# Designing a minibinder for a BFN domain protein

The starting design is an 85-residue, three-helix minibinder against a BFN domain-containing protein from Bacteroidota. Its first helix lays arginines along an acidic target loop, while its second and third rest against a target helix.

Target sequence: MYYVFRVLNPEDEHFVRDYCLTPCMSFLEFHHFLRRDLQLEGVGLASFFTTTEDYQPLMELTEMDMENDTDLPAIPMEQILVREVVNEVGQRLIYCFDILSERNLTLELTEKREAGSGTVSCIFAEGENPSASGDELATNRADIELLRMMIGAEDEDYEEDDELYDE

Starting binder: MDASERRAIRRIMRVIRRNLRRLLKYVPHDGEGRELIRKLFDVYDDLREDYEGDELDEEEIRKVKVLAKFVMRLYREFYEDDPNR

The predicted pose of the binder on its target:
């Protein structure tokens, strides 16, 4: 048994992906696949949300254990399998791939298949990957100076040579 | 700031706190790494007090985002690159 998820990008109507996956995989494995397939390795933390049919969030599946310090009920991605959340065609999820900018993809279970390849694969792709690259985690000189002021490291500013090469 | 922005900032603040707690758990007990993490916690606590006391202004929001970027970069260097994760 394999699940087919259709993934859309609200910011780009040309983006479509269909992923065929085993429902026995964890959401952490699915997250790692999505990050690699969409070339999002440079972004920060991500989350999945279970949703209503209108994409209203119900539960957050977090990349790390938040110890119940979340607005919604939450479970770490590594502790929950796709089949434990999704079992009916038409069920919907949100994948927030960058919590810093709140950039999301929508997912919908569109098909259950008997045949598939490996644990997860892309079986249809159209449109460019989302534009969130590792550049968003890169820091510029102004950010570094602000951070130093916030932590009170004024006197050690003279070790700046390595930071200048990051511009 | 509207309700959507307030929810986003609250979520970011919680992520900062959890990443800092994990970093304290994994860095050596002695050395400059642990002291840096403690200083970042102090910054987080100041911003949290401002957030809970009043609505954050643009400068404070920028500070939250800069802190988040740095803490998330540290998380990636210690946690995400760990092959035994």
């Amino acid at each position: 048994m394999y699940y087919v998820f259709r993934v859309l990008n609200p910011e780009d109507e040309h983006f479509v992906r269909d992923y065929c996956l085993t429902p026995c995989m964890s959401f952490l494995e699915f997250h790692h696949f999505l990050r690699r397939d969409l070339q999002l390795e440079g972004v920060g933390l991500a989350s999945f949300f279970t949703t209503t049919e209108d994409y209203q969030p119900l539960m957050e599946l977090t990349e790390m254990d938040m110890e119940n310090d979340t607005d919604l009920p939450a479970i770490p991605m590594e502790q929950i399998l796709v089949r434990e959340v999704v079992n009916e065609v038409g069920q919907r999820l949100i994948y927030c791939f960058d919590i810093l900018s709140e950039r999301n993809l929508t997912l919908e279970l569109t098909e259950k298949r008997e045949a598939g390849s490996g644990t997860v694969s892309c079986i249809f792709a159209e449109g460019e990957n989302p534009s969130a690259s590792g550049d968003e985690l890169a820091t510029n000189r102004a950010d570094i100076e602000l951070l130093r002021m916030m932590i009170g490291a004024e006197d050690e500013d003279y070790e700046e040579d390595d930071e200048l090469y990051d511009e | 700031m509207d309700a959507s922005e307030r929810r986003a900032i609250r979520r970011i603040m919680r992520v900062i706190r959890r990443n800092l707690r994990r970093l304290l758990k994994y860095v050596p007990h002695d050395g400059e790494g642990r002291e840096l993490i403690r200083k970042l916690f102090d910054v987080y606590d100041d911003l949290r007090e401002d957030y809970e006391g009043d609505e954050l202004d643009e400068e404070e929001i920028r500070k939250v985002k800069v802190l988040a970027k740095f803490v998330m970069r540290l998380y990636r260097e210690f946690y995400e690159d760990d092959p035994n994760r």

Every structure and binding outcome here is computed, not measured. Each step alters the template, meaning the best design so far. Substituted residues are always the binder's, and the partners they touch are the target's.

## Step 1

What follows from Arg18 to Thr, Leu40 to Arg and Arg85 to His? Arg18 touches target Met64 and Met66 and forms salt bridges with Glu67 and Asp69. Leu40 grazes Leu147 and Ile151, and Arg85 pairs with Glu63.

Result: The variant is a much poorer predicted binder, with no reliable placement. Removing salt bridges and putting charge beside hydrophobic residues may both contribute.

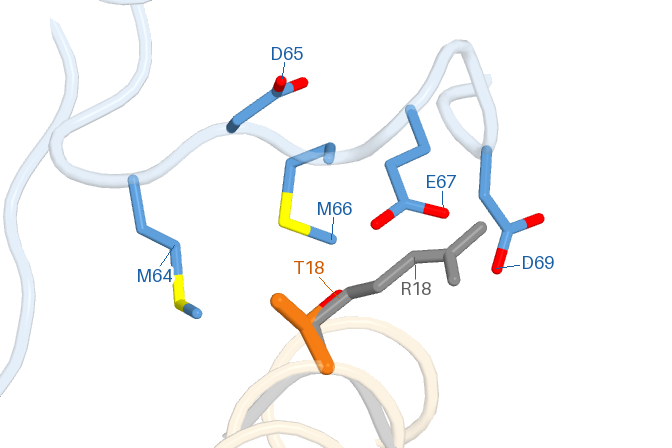
Arg18 to Thr, overlaid on the template's pose near target Met64, Met66, Glu67 and Asp69, with the old side chain gray, the new orange and the target's residues blue. The close-ups each come from a single predicted structure, whose polar contacts are dashed; the text counts only contacts that most of the models share.

## Step 2

What about Ala8 to His, Arg21 to Gln and Asp42 to Arg? Ala8 touches target Glu102, Arg21 pairs with Glu67, and Asp42 has no regular partner.

Result: This is a better predicted binder and becomes the template. His8 hydrogen-bonds to Glu102 and the Leu100 backbone, Arg42 meets Glu154, and Gln21 is free. Binder Lys39 gains a salt bridge to Asp155. The added polar contacts probably outweigh the lost one.

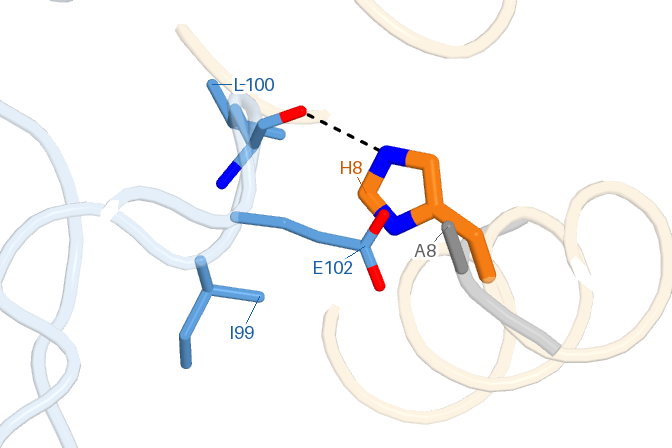
Ala8 to His, with target Ile99, Leu100 and Glu102.

## Step 3

How do His8 to Leu, Lys39 to Arg and Arg62 to Trp fare? His8 hydrogen-bonds to target Leu100 and Glu102, Lys39 contacts Ile151 and Asp155, and Arg62 pairs with Asp143.

Result: A much poorer predicted binder emerges, in a shifted pose. Leu8 cannot make histidine's hydrogen bonds, Arg39 keeps only Asp155, and Trp62 trades the salt bridge for a hydrogen bond. Any of these losses could matter.

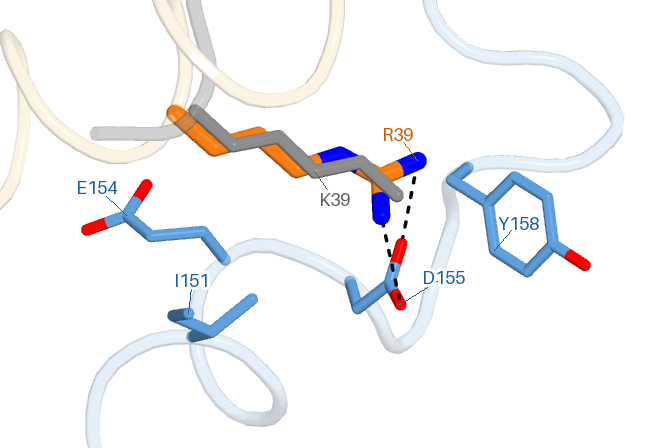
Lys39 to Arg, with target Ile151 and Asp155.

## Step 4

What happens with Arg11 to Gln and Arg14 to Met? In helix 1, Arg11 bonds to target Ser47 and Glu60, and Arg14 pairs with Asp69 and Asp71.

Result: The design is a poorer predicted binder. Gln11 rests on Ile99 and Met14 on Asp69 and Thr70, suggesting that neutral contact cannot replace charge pairing here.

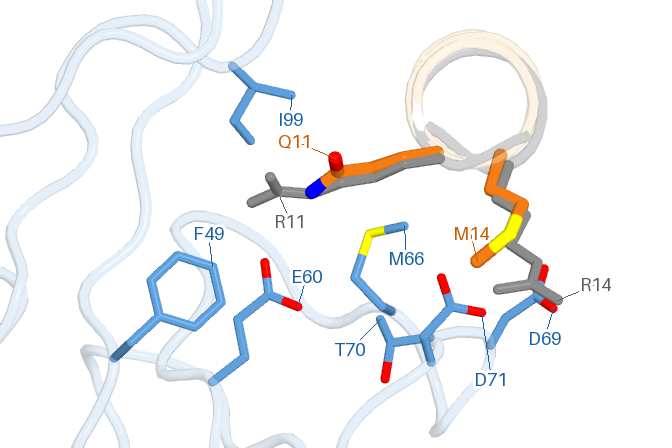
Arg11 to Gln and Arg14 to Met, with target Glu60, Asp69, Asp71 and Ile99.

## Step 5

What comes of Asn19 to Leu, Arg42 to Asp and Lys63 to Gln? Asn19 touches target Met64, Arg42 meets Glu154, and Lys63 lies against Leu146 and Met150.

Result: This better predicted binder is the new template. Leu19 reaches Leu45 as well as Met64, Gln63 keeps its neighbours, and Asp42 loses contact. Binder Arg14 now engages Glu60 and Met66, and Arg17 pairs with Glu67. Wider hydrophobic contact is a plausible cause.

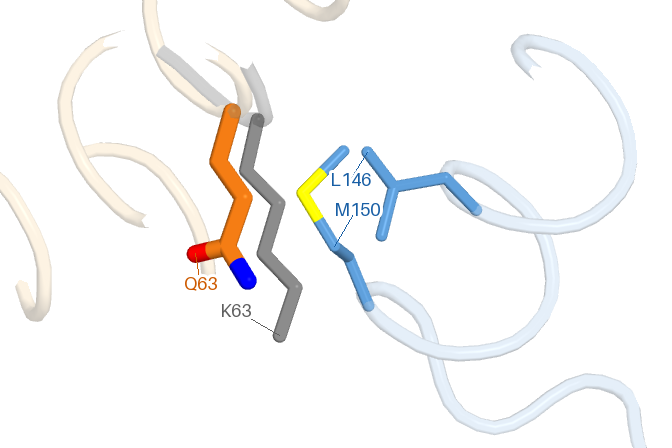
Lys63 to Gln, with target Leu146 and Met150.

## Step 6

What do Arg14 to Ile and Gln63 to Trp do? Arg14 contacts target Glu60 and Met66, while Gln63, in helix 3, touches Leu146 and Met150.

Result: They give a poorer predicted binder. Ile14 touches Asp69 and Trp63 finds no new partner, so the missing Glu60 salt bridge may be responsible.

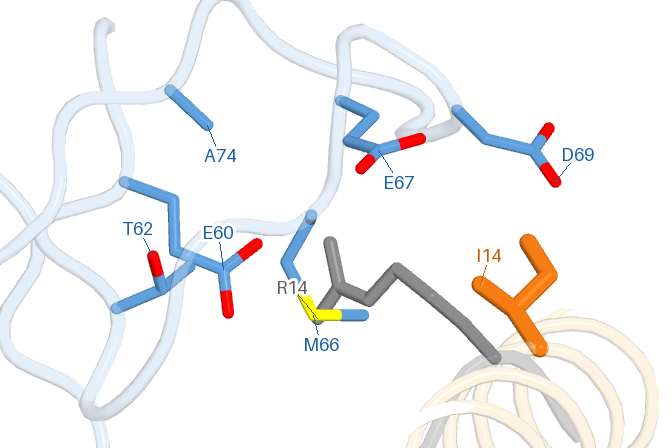
Arg14 to Ile, with target Glu60, Met66 and Asp69.

## Step 7

What about His8 to Arg, Leu19 to Val and Leu67 to Arg? His8 contacts target Leu100 and Glu102, Leu19 spans Leu45 and Met64, and Leu67 brushes Leu147.

Result: This is a much poorer predicted binder, and its pose moves. Arg8 keeps the backbone hydrogen bond, Val19 loses Leu45, and Arg67 has no partner. Reduced packing and a charge at a hydrophobic position are possible causes.

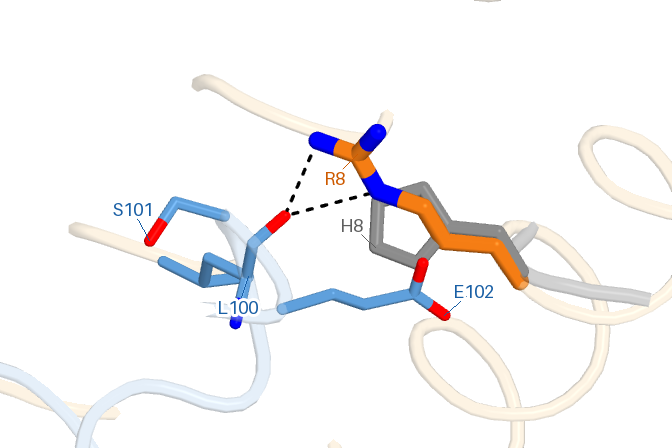
His8 to Arg, with target Leu100 and Glu102 and the old binder overlaid on the new pose.

## Step 8

How do Arg17 to Gln and Arg76 to Glu fare? Arg17 pairs with target Glu67. Arg76, in helix 3, pairs with Asp135 and touches Leu137.

Result: The variant is a far poorer predicted binder and cannot be placed with confidence. Both positive charges are gone, and Glu76 may repel Asp135.

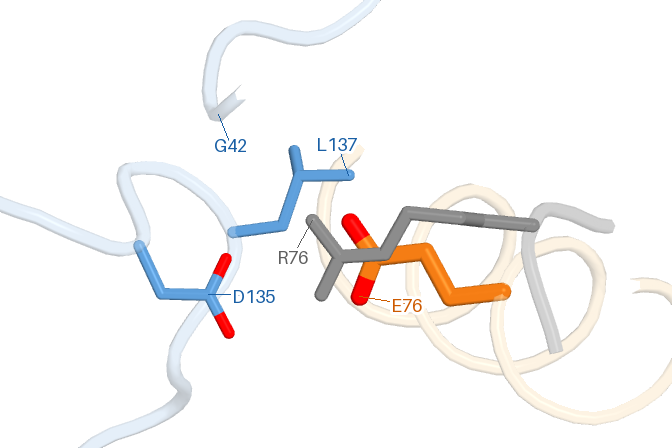
Arg76 to Glu, overlaid on the template's pose near target Asp135 and Leu137.

## Step 9

What follows from Leu36 to Met and Arg76 to Gln? Leu36, in helix 2, grazes target Ile151, while Arg76 contacts Asp135 and Leu137.

Result: A poorer predicted binder results. Met36 sits much as leucine does, but Gln76 only brushes Gly44 and Leu137, making the lost salt bridge the likelier cause.

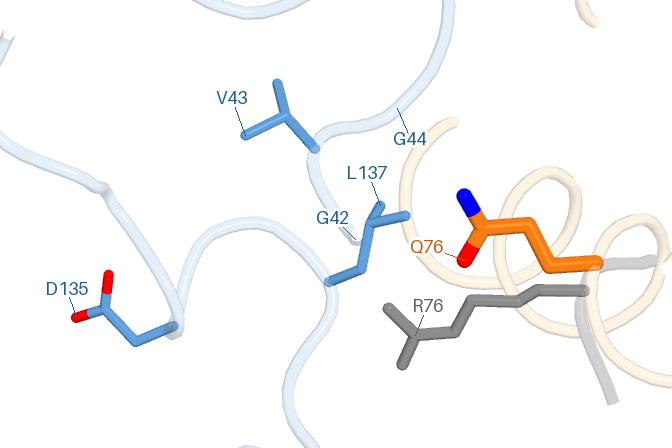
Arg76 to Gln, with target Gly44, Asp135 and Leu137.

## Step 10

What happens with Arg10 to Tyr, Arg14 to His and Leu40 to Asp? The arginines pair with target Asp71 and Glu60 respectively, and Leu40 skims Leu147 and Ile151.

Result: This is a much poorer predicted binder. The pose shifts, Tyr10 and His14 lack lasting contacts, and Asp40 hydrogen-bonds to Tyr165. Losing positive charge probably suits this acidic target badly.

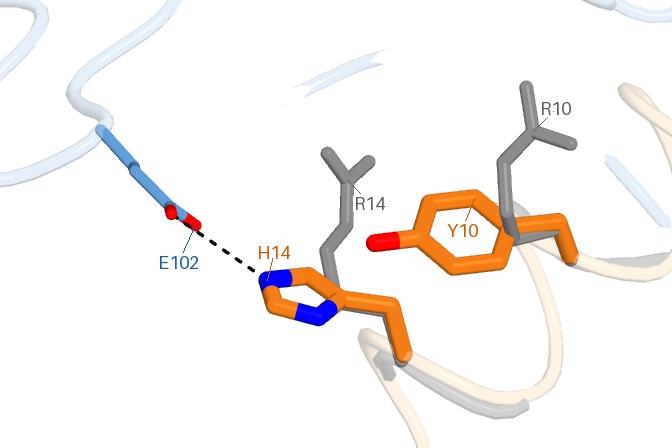
Arg10 to Tyr and Arg14 to His, with target Glu102 and the old binder overlaid on the new pose.

## Step 11

What comes of Arg10 to Gln, Gln63 to Thr and Lys65 to Arg? Arg10 pairs with target Asp71, Gln63 touches Leu146 and Met150, and Lys65 rests on Leu100.

Result: Together they make a poorer predicted binder. Gln10 touches Thr70, Thr63 keeps only Met150, and Arg65 hardly reaches Leu100. The lost salt bridge and thinner packing may both count.

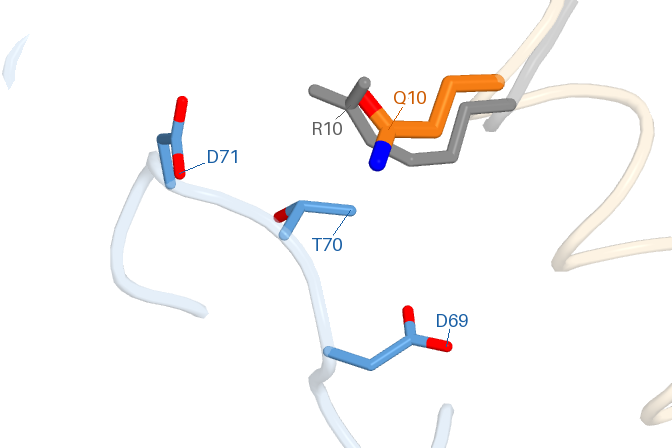
Arg10 to Gln, with target Asp69, Thr70 and Asp71.

## Step 12

What do His8 to Tyr, Arg14 to Tyr and Lys65 to Trp do? His8 and Lys65 contact target Leu100, and Arg14 pairs with Glu60.

Result: The design is a poorer predicted binder. Tyr8 and Trp65 keep Leu100, while Tyr14 lies against Asp69 and Thr70. Salt bridges vanish at binder positions 14, 17 and 76, which likely explains the decline.

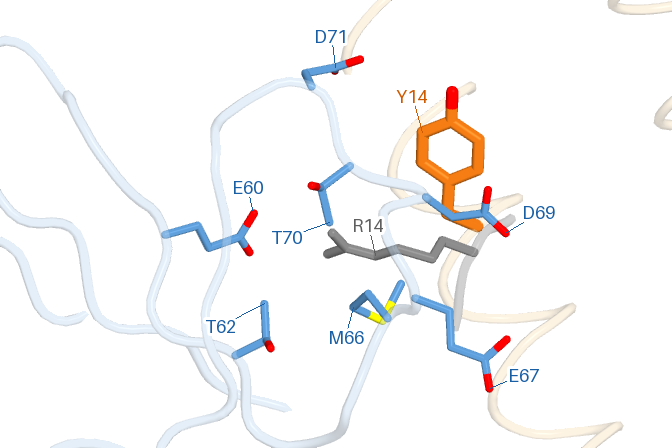
Arg14 to Tyr, with target Glu60, Met66, Asp69 and Thr70.

## Step 13

What about Arg11 to Phe, Arg14 to Lys and Lys69 to Gln? Arg11 contacts target Phe49 and Glu102, Arg14 pairs with Glu60, and Lys69 hydrogen-bonds to the Ala138 backbone.

Result: This is a far poorer predicted binder, with a displaced pose. Phe11 meets Glu60 and Ile99, Lys14 pairs with Asp71, and Gln69 loses the hydrogen bond. Removing two positive charges may be the problem.

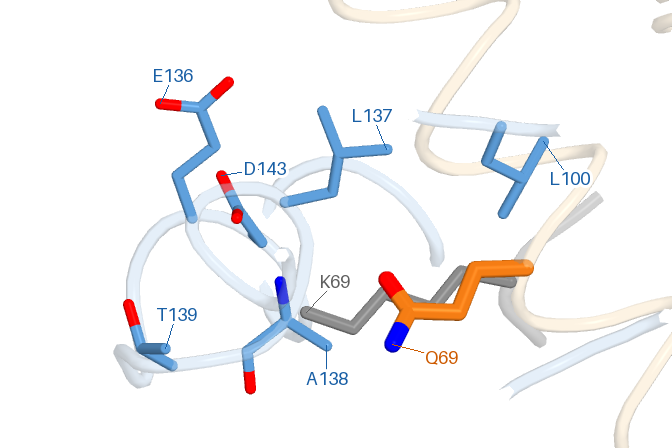
Lys69 to Gln, with target Leu100, Leu137 and Ala138.

## Step 14

How do Arg22 to Ile and Asp42 to Arg fare? Arg22 rests on target Met64, and Asp42, in helix 2, has no regular partner.

Result: The variant is a better predicted binder and becomes the template. Ile22 only grazes Met64, but Arg42 reaches Glu154 and Tyr165, and binder Arg17 pairs with Glu167. Engaging the target's acidic tail may help, although step 5 improves while removing Arg42.

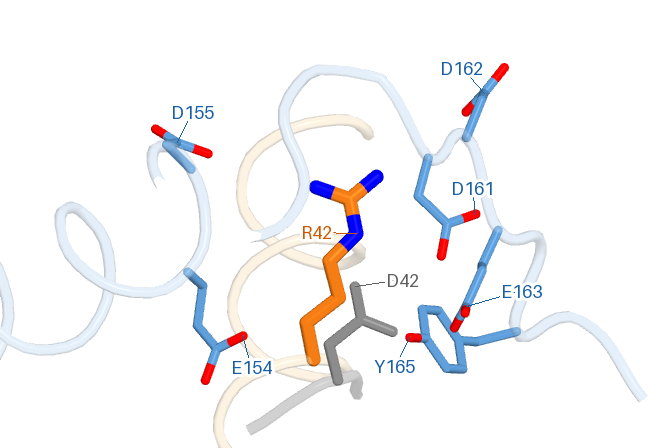
Asp42 to Arg, with target Glu154, Asp155 and Tyr165.

## Step 15

What follows from Leu19 to Phe and Leu40 to Phe? Leu19 touches target Leu45 and Met64, and Leu40 touches Ile151.

Result: They yield a poorer predicted binder. Both rings keep those partners and Phe40 adds Leu147, so the local contacts do not explain the outcome.

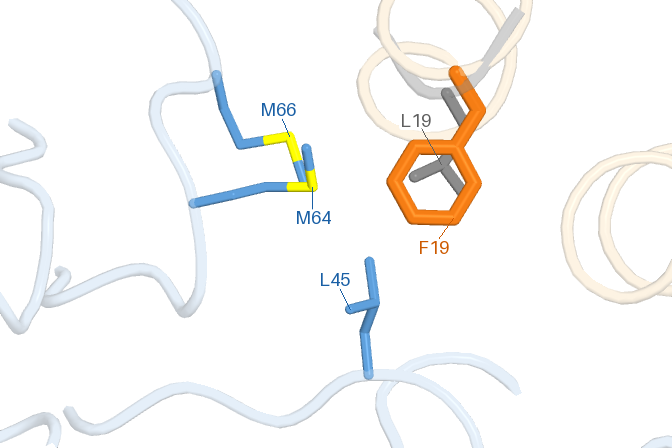
Leu19 to Phe, with target Leu45, Met64 and Met66.

## Step 16

What happens with Lys39 to Arg, Phe41 to Glu and Glu52 to Arg, all in helix 2? Lys39 contacts target Ile151 and Asp155, Phe41 meets Tyr165, and Glu52 is free.

Result: This is a poorer predicted binder that sits differently. Arg39 moves to Met150 and Glu154, while Glu41 and Arg52 lack partners. Losing the Asp155 salt bridge and the aromatic contact may both hurt.

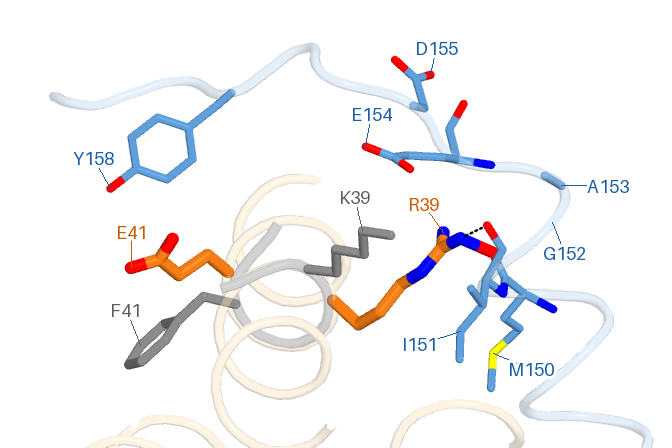
Lys39 to Arg and Phe41 to Glu, with target Met150, Glu154 and Asp155 and the old binder overlaid on the new pose.

## Step 17

What comes of His8 to Arg, Gln21 to Leu and Arg38 to Met? His8 contacts target Leu100 and Glu102, Gln21 hydrogen-bonds to Glu167, and Arg38 brushes Tyr165.

Result: A poorer predicted binder emerges. Arg8 keeps the backbone hydrogen bond, but Leu21 and Met38 lose contact, perhaps loosening the hold on the tail.

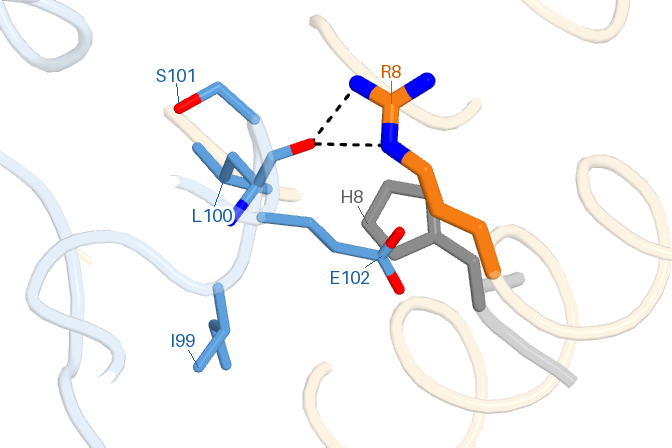
His8 to Arg, with target Ile99, Leu100 and Glu102.

## Step 18

What do Arg14 to Met, Arg18 to Phe and Tyr75 to Leu do? Arg14 pairs with target Glu60, Arg18 hydrogen-bonds to the Asp65 backbone, and Tyr75 touches Met64.

Result: The variant is a much poorer predicted binder. Met14 meets Asp69 and Thr70, and Phe18 and Leu75 still touch Met64. Packing apparently cannot replace the arginines' polar bonds.

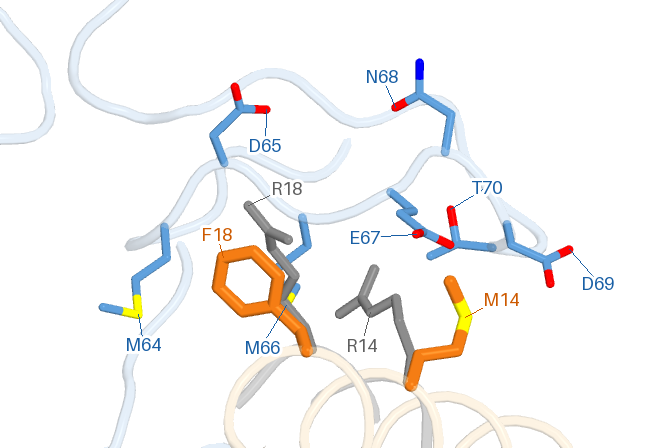
Arg14 to Met and Arg18 to Phe, with target Met64, Asp65, Met66 and Asp69.

## The final design and what the target wants

The best design comes from step 14 and is a far better predicted binder than the start. It carries Ala8 to His, Asn19 to Leu, Arg21 to Gln, Arg22 to Ile, Asp42 to Arg and Lys63 to Gln.

Final binder: MDASERRHIRRIMRVIRRLLQILLKYVPHDGEGRELIRKLFRVYDDLREDYEGDELDEEEIRQVKVLAKFVMRLYREFYEDDPNR

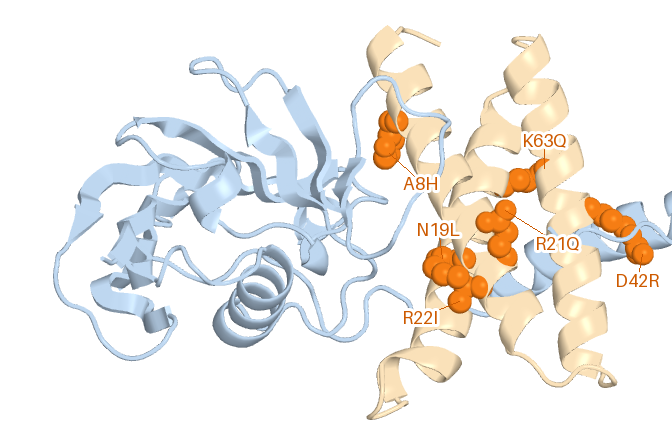
The final complex, with the target pale blue, the binder pale orange and side chains that differ from the start as orange spheres.

No substitution is tested alone, so individual roles remain inferences. The predictions favor positive side chains facing the target's acids: binder Arg10 at Asp71, Arg14 at Glu60, Arg17 at Glu167, Lys39 at Asp155 and Arg76 at Asp135. They also favor hydrogen-bond donors to the target backbone, supplied by binder His8, Arg18 and Lys69.

For packing, they favor leucine at binder position 19, against Leu45 and Met64, and at position 40, against Ile151. Binder Phe41 and Arg42 cover the tail's Tyr165, while binder Val66, Phe70 and Met72 supply hydrophobic contacts from helix 3.

The predictions argue against neutralizing or reversing the salt-bridging arginines listed here, putting charge at binder Leu40, Phe41 or Leu67, and adding aromatic bulk where a smaller side chain already fits.